User: How does a nanobody grip a mostly helical surface where leucine and methionine side chains lie among charged ones? The target is an ArsR/SmtB family transcription factor from Acidobacteriaceae.

Target: MPGCEGRDALMNSMDELRAVQIARAFCDHTRFLIYKHIAELNEMRCQDICLGTSVCASTVSHHLKVLSESGLIESRREGQGVYYRTVPNSLRAYWRYLRMLESEGRPLRKISTATRRVPPAVQH

Starting nanobody: EVQLVESGGGLVQPGGSLRLSCVGSGRTFKHLVLGWYRQAPGQEPEFLARIGIIGGIDYADSVKGRFTISRDLAKSTVYLQMDYLKPEDTAVYYCNAYDVRTRRDAWGQGTQVTVSS

In silico complex, binder last:
């Protein structure tokens, strides 16, 4: 079924391709640490990432490019500064993809038609 | 806000070695750029060494090969190993922590190092 298989393959390829890009982005210890600090601080100035590095700025720029191309971080300019922050939901999308893979070998129970909702005033 | 306390200074003969320690309290060193500076009487403060948040290290040319910075994040401590000390290394040595989040520095009180016969 080229049309059906092609549609499913395209969706899986796009999700799978992005998941592979994220996995590759995390495969370098220095690059993972850069991401970790940006995520924990919500945003970092590029200059502060480079402070105390014995490597040249082009090496740090390469790590930031890989993280950006994976969709994990994004940049903005403000004045002469460049700032990096995490892309909202990007890590969560990766977690959801991995959970999908984890559950594929298990029978799924049918979703209950009864949905429990908690009103906002009760949740506080 | 991190509070820094240096120790390990003292009098040493030329060619000798000293190890300075700087203990932080109030927060972890995780998001801090850690460094060492010195100031001799009548001179401007001099950068010596820095270790960044991702572990990279810079040295001033004047001390490269003789001084080694290191840190122990679990103990909230940064060290400066000083070898082959010279009379011109005589100064007050300061520990610095730069918080990349607030872009503010914290400084220790300083510890005196005197290199003399």
């Amino acid at each position: 079924m080229p049309g059906c298989e092609g549609r499913d393959a395209l969706m899986n390829s796009m999700d799978e391709l992005r998941a592979v890009q994220i996995a590759r982005a995390f495969c370098d210890h220095t690059r993972f640490l850069i991401y970790k600090h940006i995520a924990e601080l919500n945003e970092m100035r590029c200059q502060d990432i480079c402070l105390g590095t014995s490597v040249c700025a082009s090496t740090v720029s390469h790590h930031l490019k890989v993280l950006s191309e994976s969709g994990l971080i994004e940049s903005r300019r403000e004045g002469q500064g460049v700032y990096y922050r995490t892309v909202p939901n990007s890590l969560r999308a990766y977690w959801r993809y991995l959970r999908m893979l984890e559950s594929e070998g298990r029978p799924l129970r049918k979703i209950s038609t009864a949905t429990r909702r908690v009103p906002p005033a009760v949740q506080h | 806000e991190v509070q820094l306390v240096e120790s390990g200074g003292g009098l040493v003969q030329p060619g000798g070695s000293l190890r300075l320690s700087c203990v932080g309290s109030g927060r972890t060193f995780k998001h801090l750029v850690l460094g060492w500076y010195r100031q001799a009487p009548g001179q401007e403060p001099e950068f010596l060494a820095r270790i960044g948040i991702i572990g990279g290290i810079d040295y001033a040319d004047s001390v490269k090969g003789r001084f080694t910075i290191s840190r122990d994040l679990a103990k909230s401590t940064v060290y400066l190993q000083m070898d082959y000390l010279k009379p011109e290394d005589t100064a007050v040595y300061y520990c610095n922590a730069y918080d990349v989040r607030t872009r503010r520095d914290a400084w220790g009180q300083g510890t005196q190092v005197t290199v003399s016969s």

Advisor: It has to cover the greasy groups without stranding charges away from water or a partner. All binding effects and structures discussed here are computed by a prediction model, with none measured in a laboratory. Numbering runs sequentially along each chain, not by an antibody scheme. Each mutant is made from and compared with the incumbent, the best design so far.

User: What happens on changing the binder's glycine 52 to histidine, in CDR2?

Advisor: Predicted binding is greatly reduced. Binder Gly52 only grazes target Leu51 and Gly52, and with histidine the model cannot place the nanobody reliably. There may be too little room for a ring.

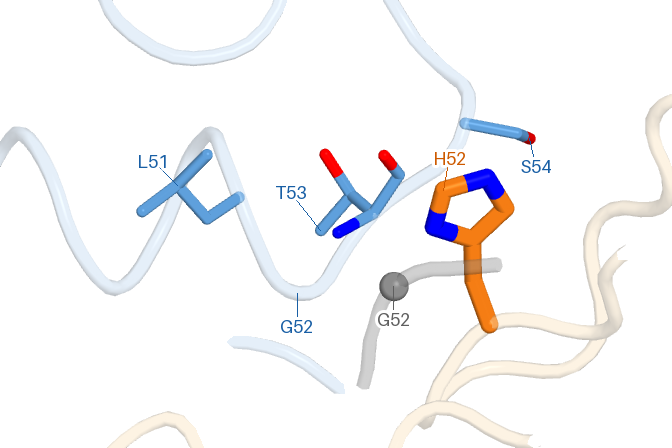
Glycine 52 to histidine near target Leu51, Gly52 and Thr53, with the old side chain gray, the new one orange and target residues blue. These views use one predicted model apiece and draw its polar contacts as dashes; the description keeps to bonds found in a majority of the models.

User: And isoleucine 54 to threonine with isoleucine 57 to histidine, both in CDR2?

Advisor: A large predicted loss, with no dependable docking. Binder Ile54 rests against target Leu33, Ile34 and Thr53, while binder Ile57 shares a backbone hydrogen bond with target Gly52. Threonine plausibly suits that greasy patch poorly, but either edit could be responsible.

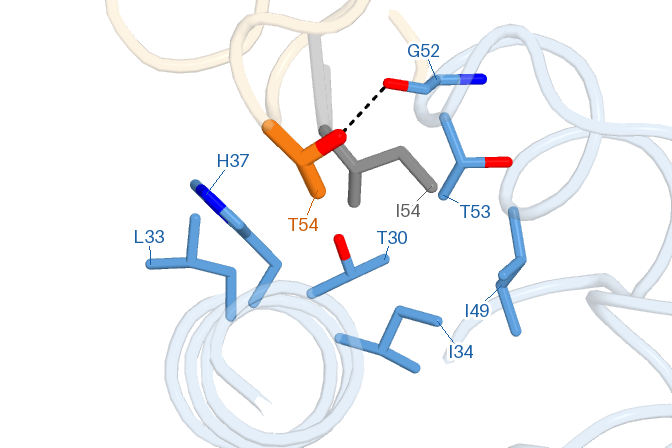
Isoleucine 54 to threonine, with target Leu33, Ile34 and Thr53.

User: What about arginine 50 to glycine in CDR2 and tyrosine 98 to glutamate in CDR3?

Advisor: Computed binding goes down sharply. Binder Arg50 lies against target Gly52, and binder Tyr98 hydrogen-bonds to target Arg45 and Asp48 while touching Leu51. The mutant's placement is uncertain, but it gives up two large side chains and may bring a negative charge near Asp48.

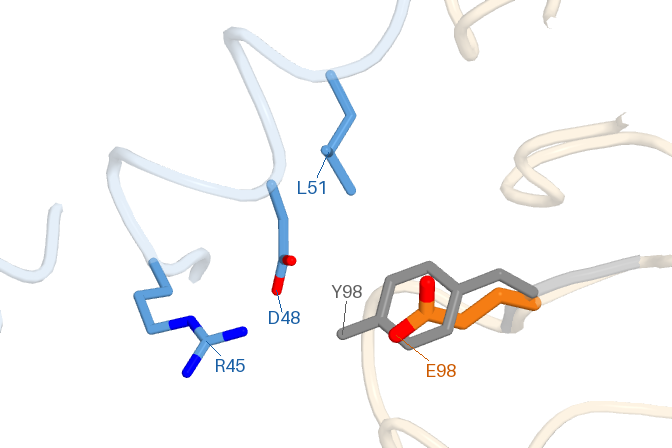
Tyrosine 98 to glutamate, overlaid on the incumbent's pose, with target Arg45, Asp48 and Leu51.

User: How does lysine 30 to asparagine fare, in CDR1?

Advisor: Predicted binding is essentially unchanged, so the incumbent stays. The lysine's salt bridge to target Glu40 disappears, and asparagine finds no lasting partner. That bridge seems to be worth little, as is common where water competes for the charges.

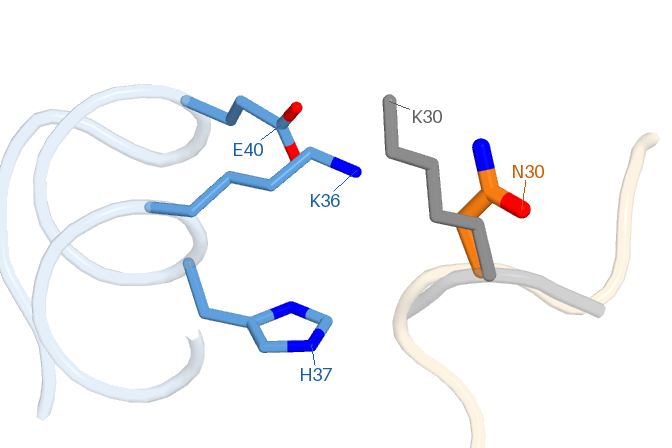
Lysine 30 to asparagine, with target Lys36, His37 and Glu40.

User: Aspartate 58 to methionine, together with arginine 101 to histidine?

Advisor: This mutant is less likely to bind, by the model. In the incumbent, Asp58 of CDR2 touches target Gly52, and Arg101 of CDR3 touches target Leu41. No trustworthy arrangement emerges for the mutant, so the contacts leave the cause open.

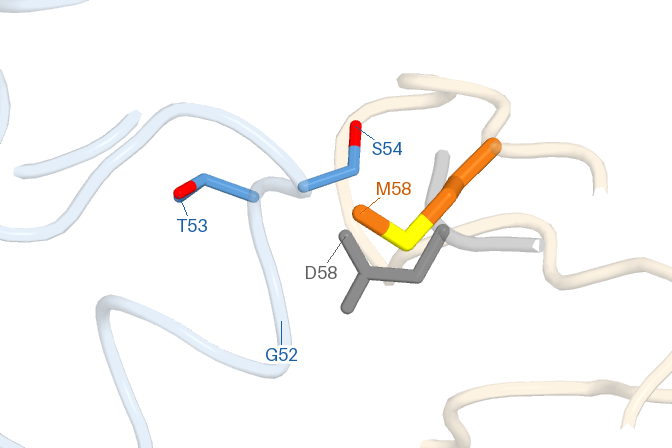
Aspartate 58 to methionine, with target Gly52, Thr53 and Ser54.

User: What does isoleucine 57 to threonine do?

Advisor: Computed binding holds about level, and the edit is not kept. Threonine preserves the backbone hydrogen bond to target Gly52 and adds one to the backbone of Ser54. These are main-chain interactions, which may be why either branched side chain serves.

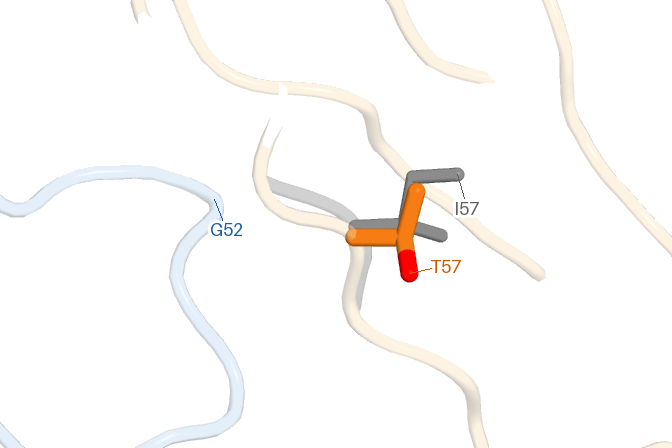
Isoleucine 57 to threonine, with target Gly52.

User: Suppose glycine 52 to serine, tyrosine 98 to leucine and valine 100 to proline come together?

Advisor: Predicted binding is improved, and all three edits enter the incumbent. Binder Ser52 settles against target Thr53, where glycine offered little contact. Leu98 gives up the tyrosine's hydrogen bonds but stays on target Leu51. In CDR3, Val100 touched target Met44 and Asp48, whereas Pro100 meets Asp48 and Leu51.

Elsewhere, binder Ile54 shifts from target Ile34 and Thr53 to Thr30 and Ile49, binder Arg101 gains a hydrogen bond to the backbone of target Leu41, and binder Ile57 loses its backbone bond. Nonpolar cover for Leu51 and a stiffer CDR3 may help, though no single edit can take the credit.

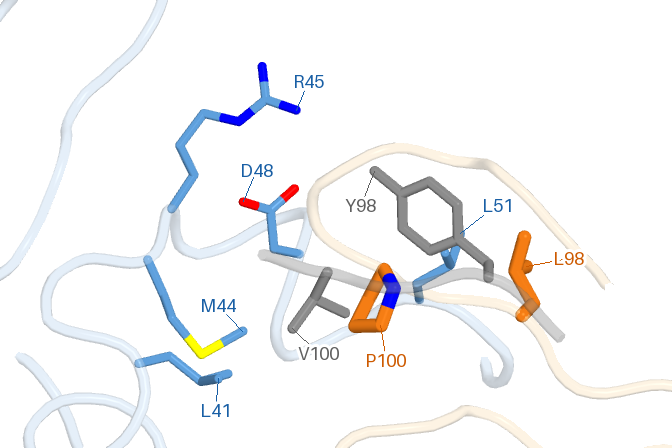
Valine 100 to proline and tyrosine 98 to leucine, with target Met44, Arg45, Asp48 and Leu51.

User: What about serine 52 to glycine with proline 100 to isoleucine?

Advisor: The predicted loss is large. Glycine only brushes target Thr53, and isoleucine touches target Leu41 and Leu51 instead of Asp48 and Leu51. Binder Ile53 and Arg101 also leave target Met44, and binder Ile54 leaves target Thr30. This suggests that serine, proline or both help position the loops.

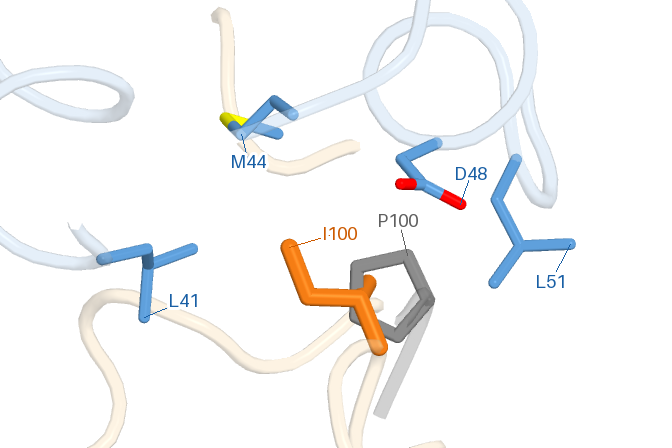
Proline 100 to isoleucine, with target Leu41, Met44, Asp48 and Leu51.

User: And isoleucine 54 to tryptophan?

Advisor: Computed binding drops steeply, and the model finds no convincing complex. Isoleucine fits against target Thr30 and Ile49. Tryptophan is also hydrophobic, but its broad, rigid ring is probably too big for that spot.

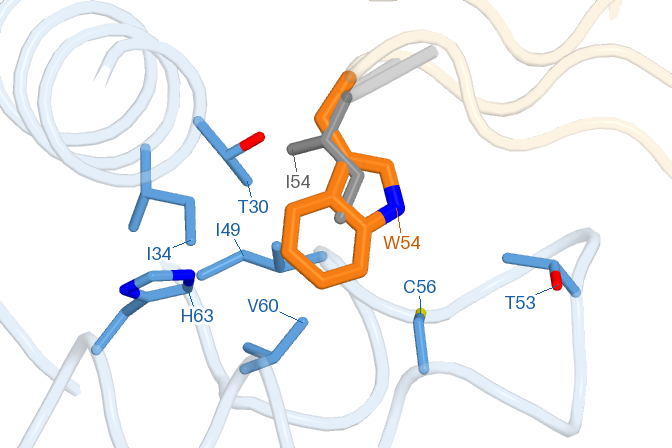
Isoleucine 54 to tryptophan, overlaid on the incumbent's pose, with target Thr30, Ile34 and Ile49.

User: What comes of proline 100 to histidine?

Advisor: The model makes binding far less likely. Proline sits on target Asp48 and Leu51, while the histidine mutant has no reliable placement. This lone edit shows that the position matters, perhaps because proline is compact and restrains the backbone, whereas histidine is larger and more polar.

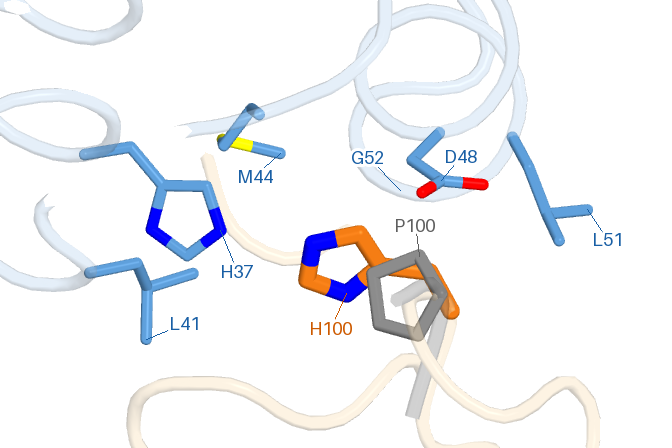
Proline 100 to histidine, with target Met44, Asp48 and Leu51.

User: Isoleucine 54 to leucine, plus proline 100 to threonine?

Advisor: Predicted binding is strongly reduced. The incumbent's residues touch target Thr30 and Ile49, and Asp48 and Leu51, respectively; the new contacts are too uncertain to read. Leucine moves a branch point and threonine removes the proline ring, so either could spoil the fit.

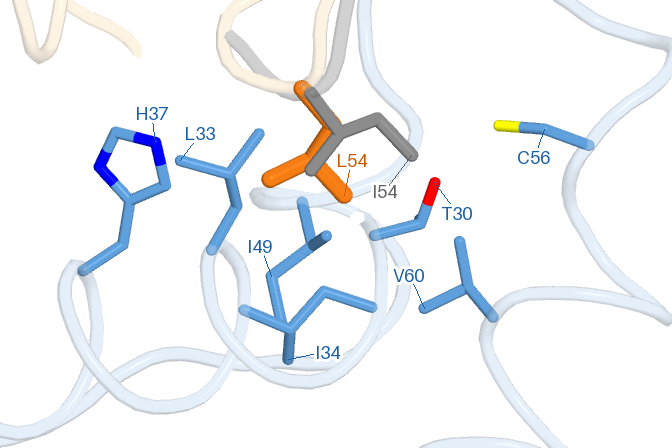
Isoleucine 54 to leucine, overlaid on the incumbent's pose, with target Thr30, Leu33 and Ile49.

User: How about isoleucine 54 to leucine with proline 100 to serine and arginine 101 to glycine?

Advisor: A heavy predicted loss, without a credible docked structure. Besides altering the same two positions, this removes the arginine side chain that lies on target Leu41 and Met44. Serine beside glycine may also slacken CDR3, but the effects cannot be separated.

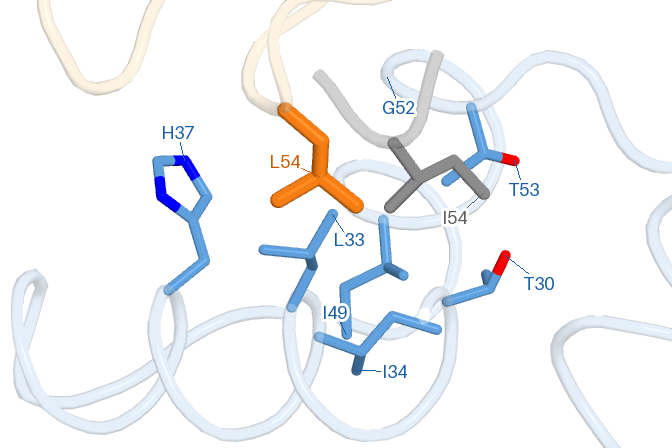
Isoleucine 54 to leucine, with target Thr30, Ile34, Ile49 and Thr53.

User: What of serine 52 to isoleucine, leucine 98 to tyrosine and arginine 103 to glycine?

Advisor: Computed binding falls a long way, and the mutant's position is unresolved. Binder Ser52 touches target Thr53, and binder Leu98 touches target Leu51. Arg103 in CDR3 also covers Leu51 and forms a salt bridge with target Asp48, despite the like charge of target Arg45 nearby. Crowding at binder position 52 or losing that bridge could explain the result.

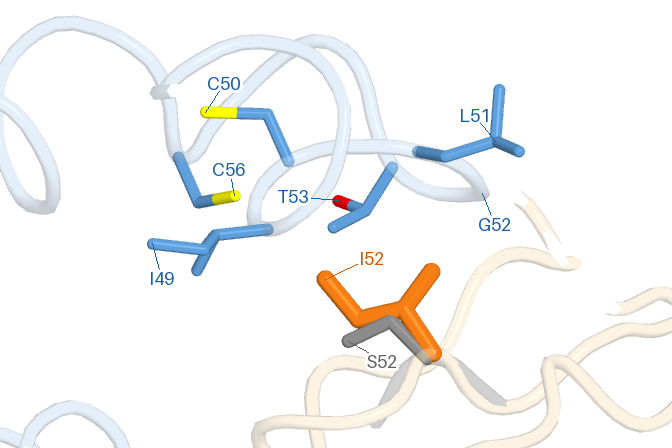
Serine 52 to isoleucine, overlaid on the incumbent's pose, with target Leu51, Gly52 and Thr53.

User: And arginine 101 to leucine?

Advisor: A predicted gain, making this the incumbent. Leucine loses the hydrogen bond to the backbone of target Leu41, but keeps contact with Leu41 and Met44 and reaches Asp48. A nonpolar side chain plausibly suits the leucine and methionine better than a charged one.

Binder Ser52 and Ile53 gain hydrogen bonds to the backbones of target Thr53 and Gly52, respectively, and binder Val33 now touches target Gly52 as binder Arg50 leaves it. Binder His31 loses its hydrogen bond to target Glu40, and Ile53 leaves target Met44.

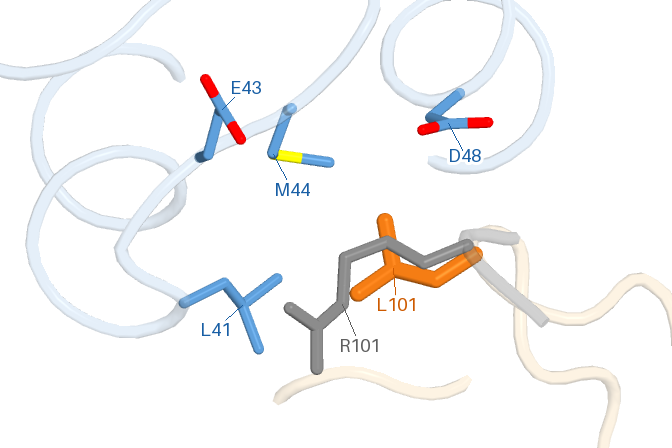
Arginine 101 to leucine, with target Leu41, Met44 and Asp48.

User: What happens with lysine 30 to tyrosine and glycine 56 to lysine?

Advisor: Computed binding goes up, and both edits are kept. Tyrosine trades the salt bridge with target Glu40 for packing against Lys36 and His37, surfaces that suit an aromatic ring. In CDR2, where Gly56 had no stable contact, lysine lies against target Ser54 and hydrogen-bonds to its backbone. Binder His31 also regains its bond to Glu40. Either edit, or both, may supply the gain.

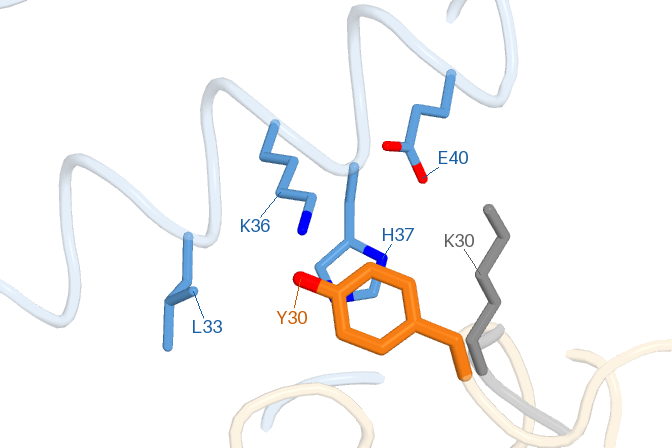
Lysine 30 to tyrosine, with target Lys36, His37 and Glu40.

User: Which design is best overall?

Advisor: This incumbent, whose interface is confidently modelled and whose predicted binding is far better than the starting nanobody's. It carries Tyr30, Ser52, Lys56, Leu98, Pro100 and Leu101.

Final nanobody: EVQLVESGGGLVQPGGSLRLSCVGSGRTFYHLVLGWYRQAPGQEPEFLARISIIGKIDYADSVKGRFTISRDLAKSTVYLQMDYLKPEDTAVYYCNALDPLTRRDAWGQGTQVTVSS

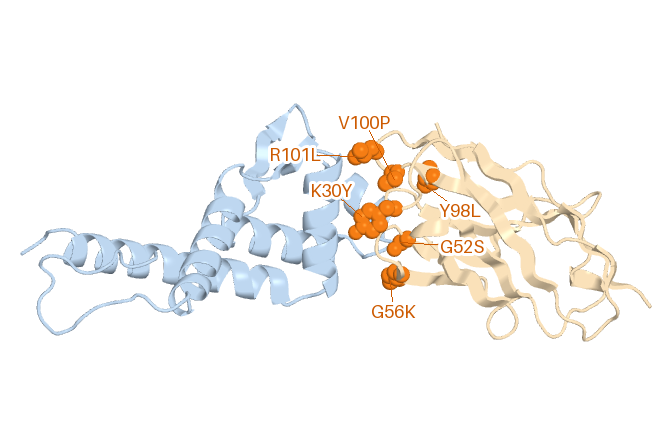
The whole final complex, with the target pale blue, the binder pale orange and side chains that differ from the start as orange spheres.

User: So what does this target want from a binder?

Advisor: The predictions favor closely fitted nonpolar side chains bordered by hydrogen bonds. In CDR3, that means Leu98 and Pro100 on target Leu51, Leu101 on target Leu41 and Met44, and a positive Arg103 beside target Asp48. In CDR1, the rings of Tyr30 and His31 meet target His37, with His31 also bonding to target Glu40. In CDR2, a small Ser52, along with Ile53 and Lys56, bonds to the target backbone from Gly52 to Ser54, while Ile54 fits against target Thr30, Leu33 and Thr53.

The predictions disfavor histidine at binder positions 52 and 100 and tryptophan at 54, which suggests avoiding bulk there. Other replacements of Ile54 or Pro100 also accompany predicted losses, though only in combination, so isoleucine and proline remain the best-supported choices.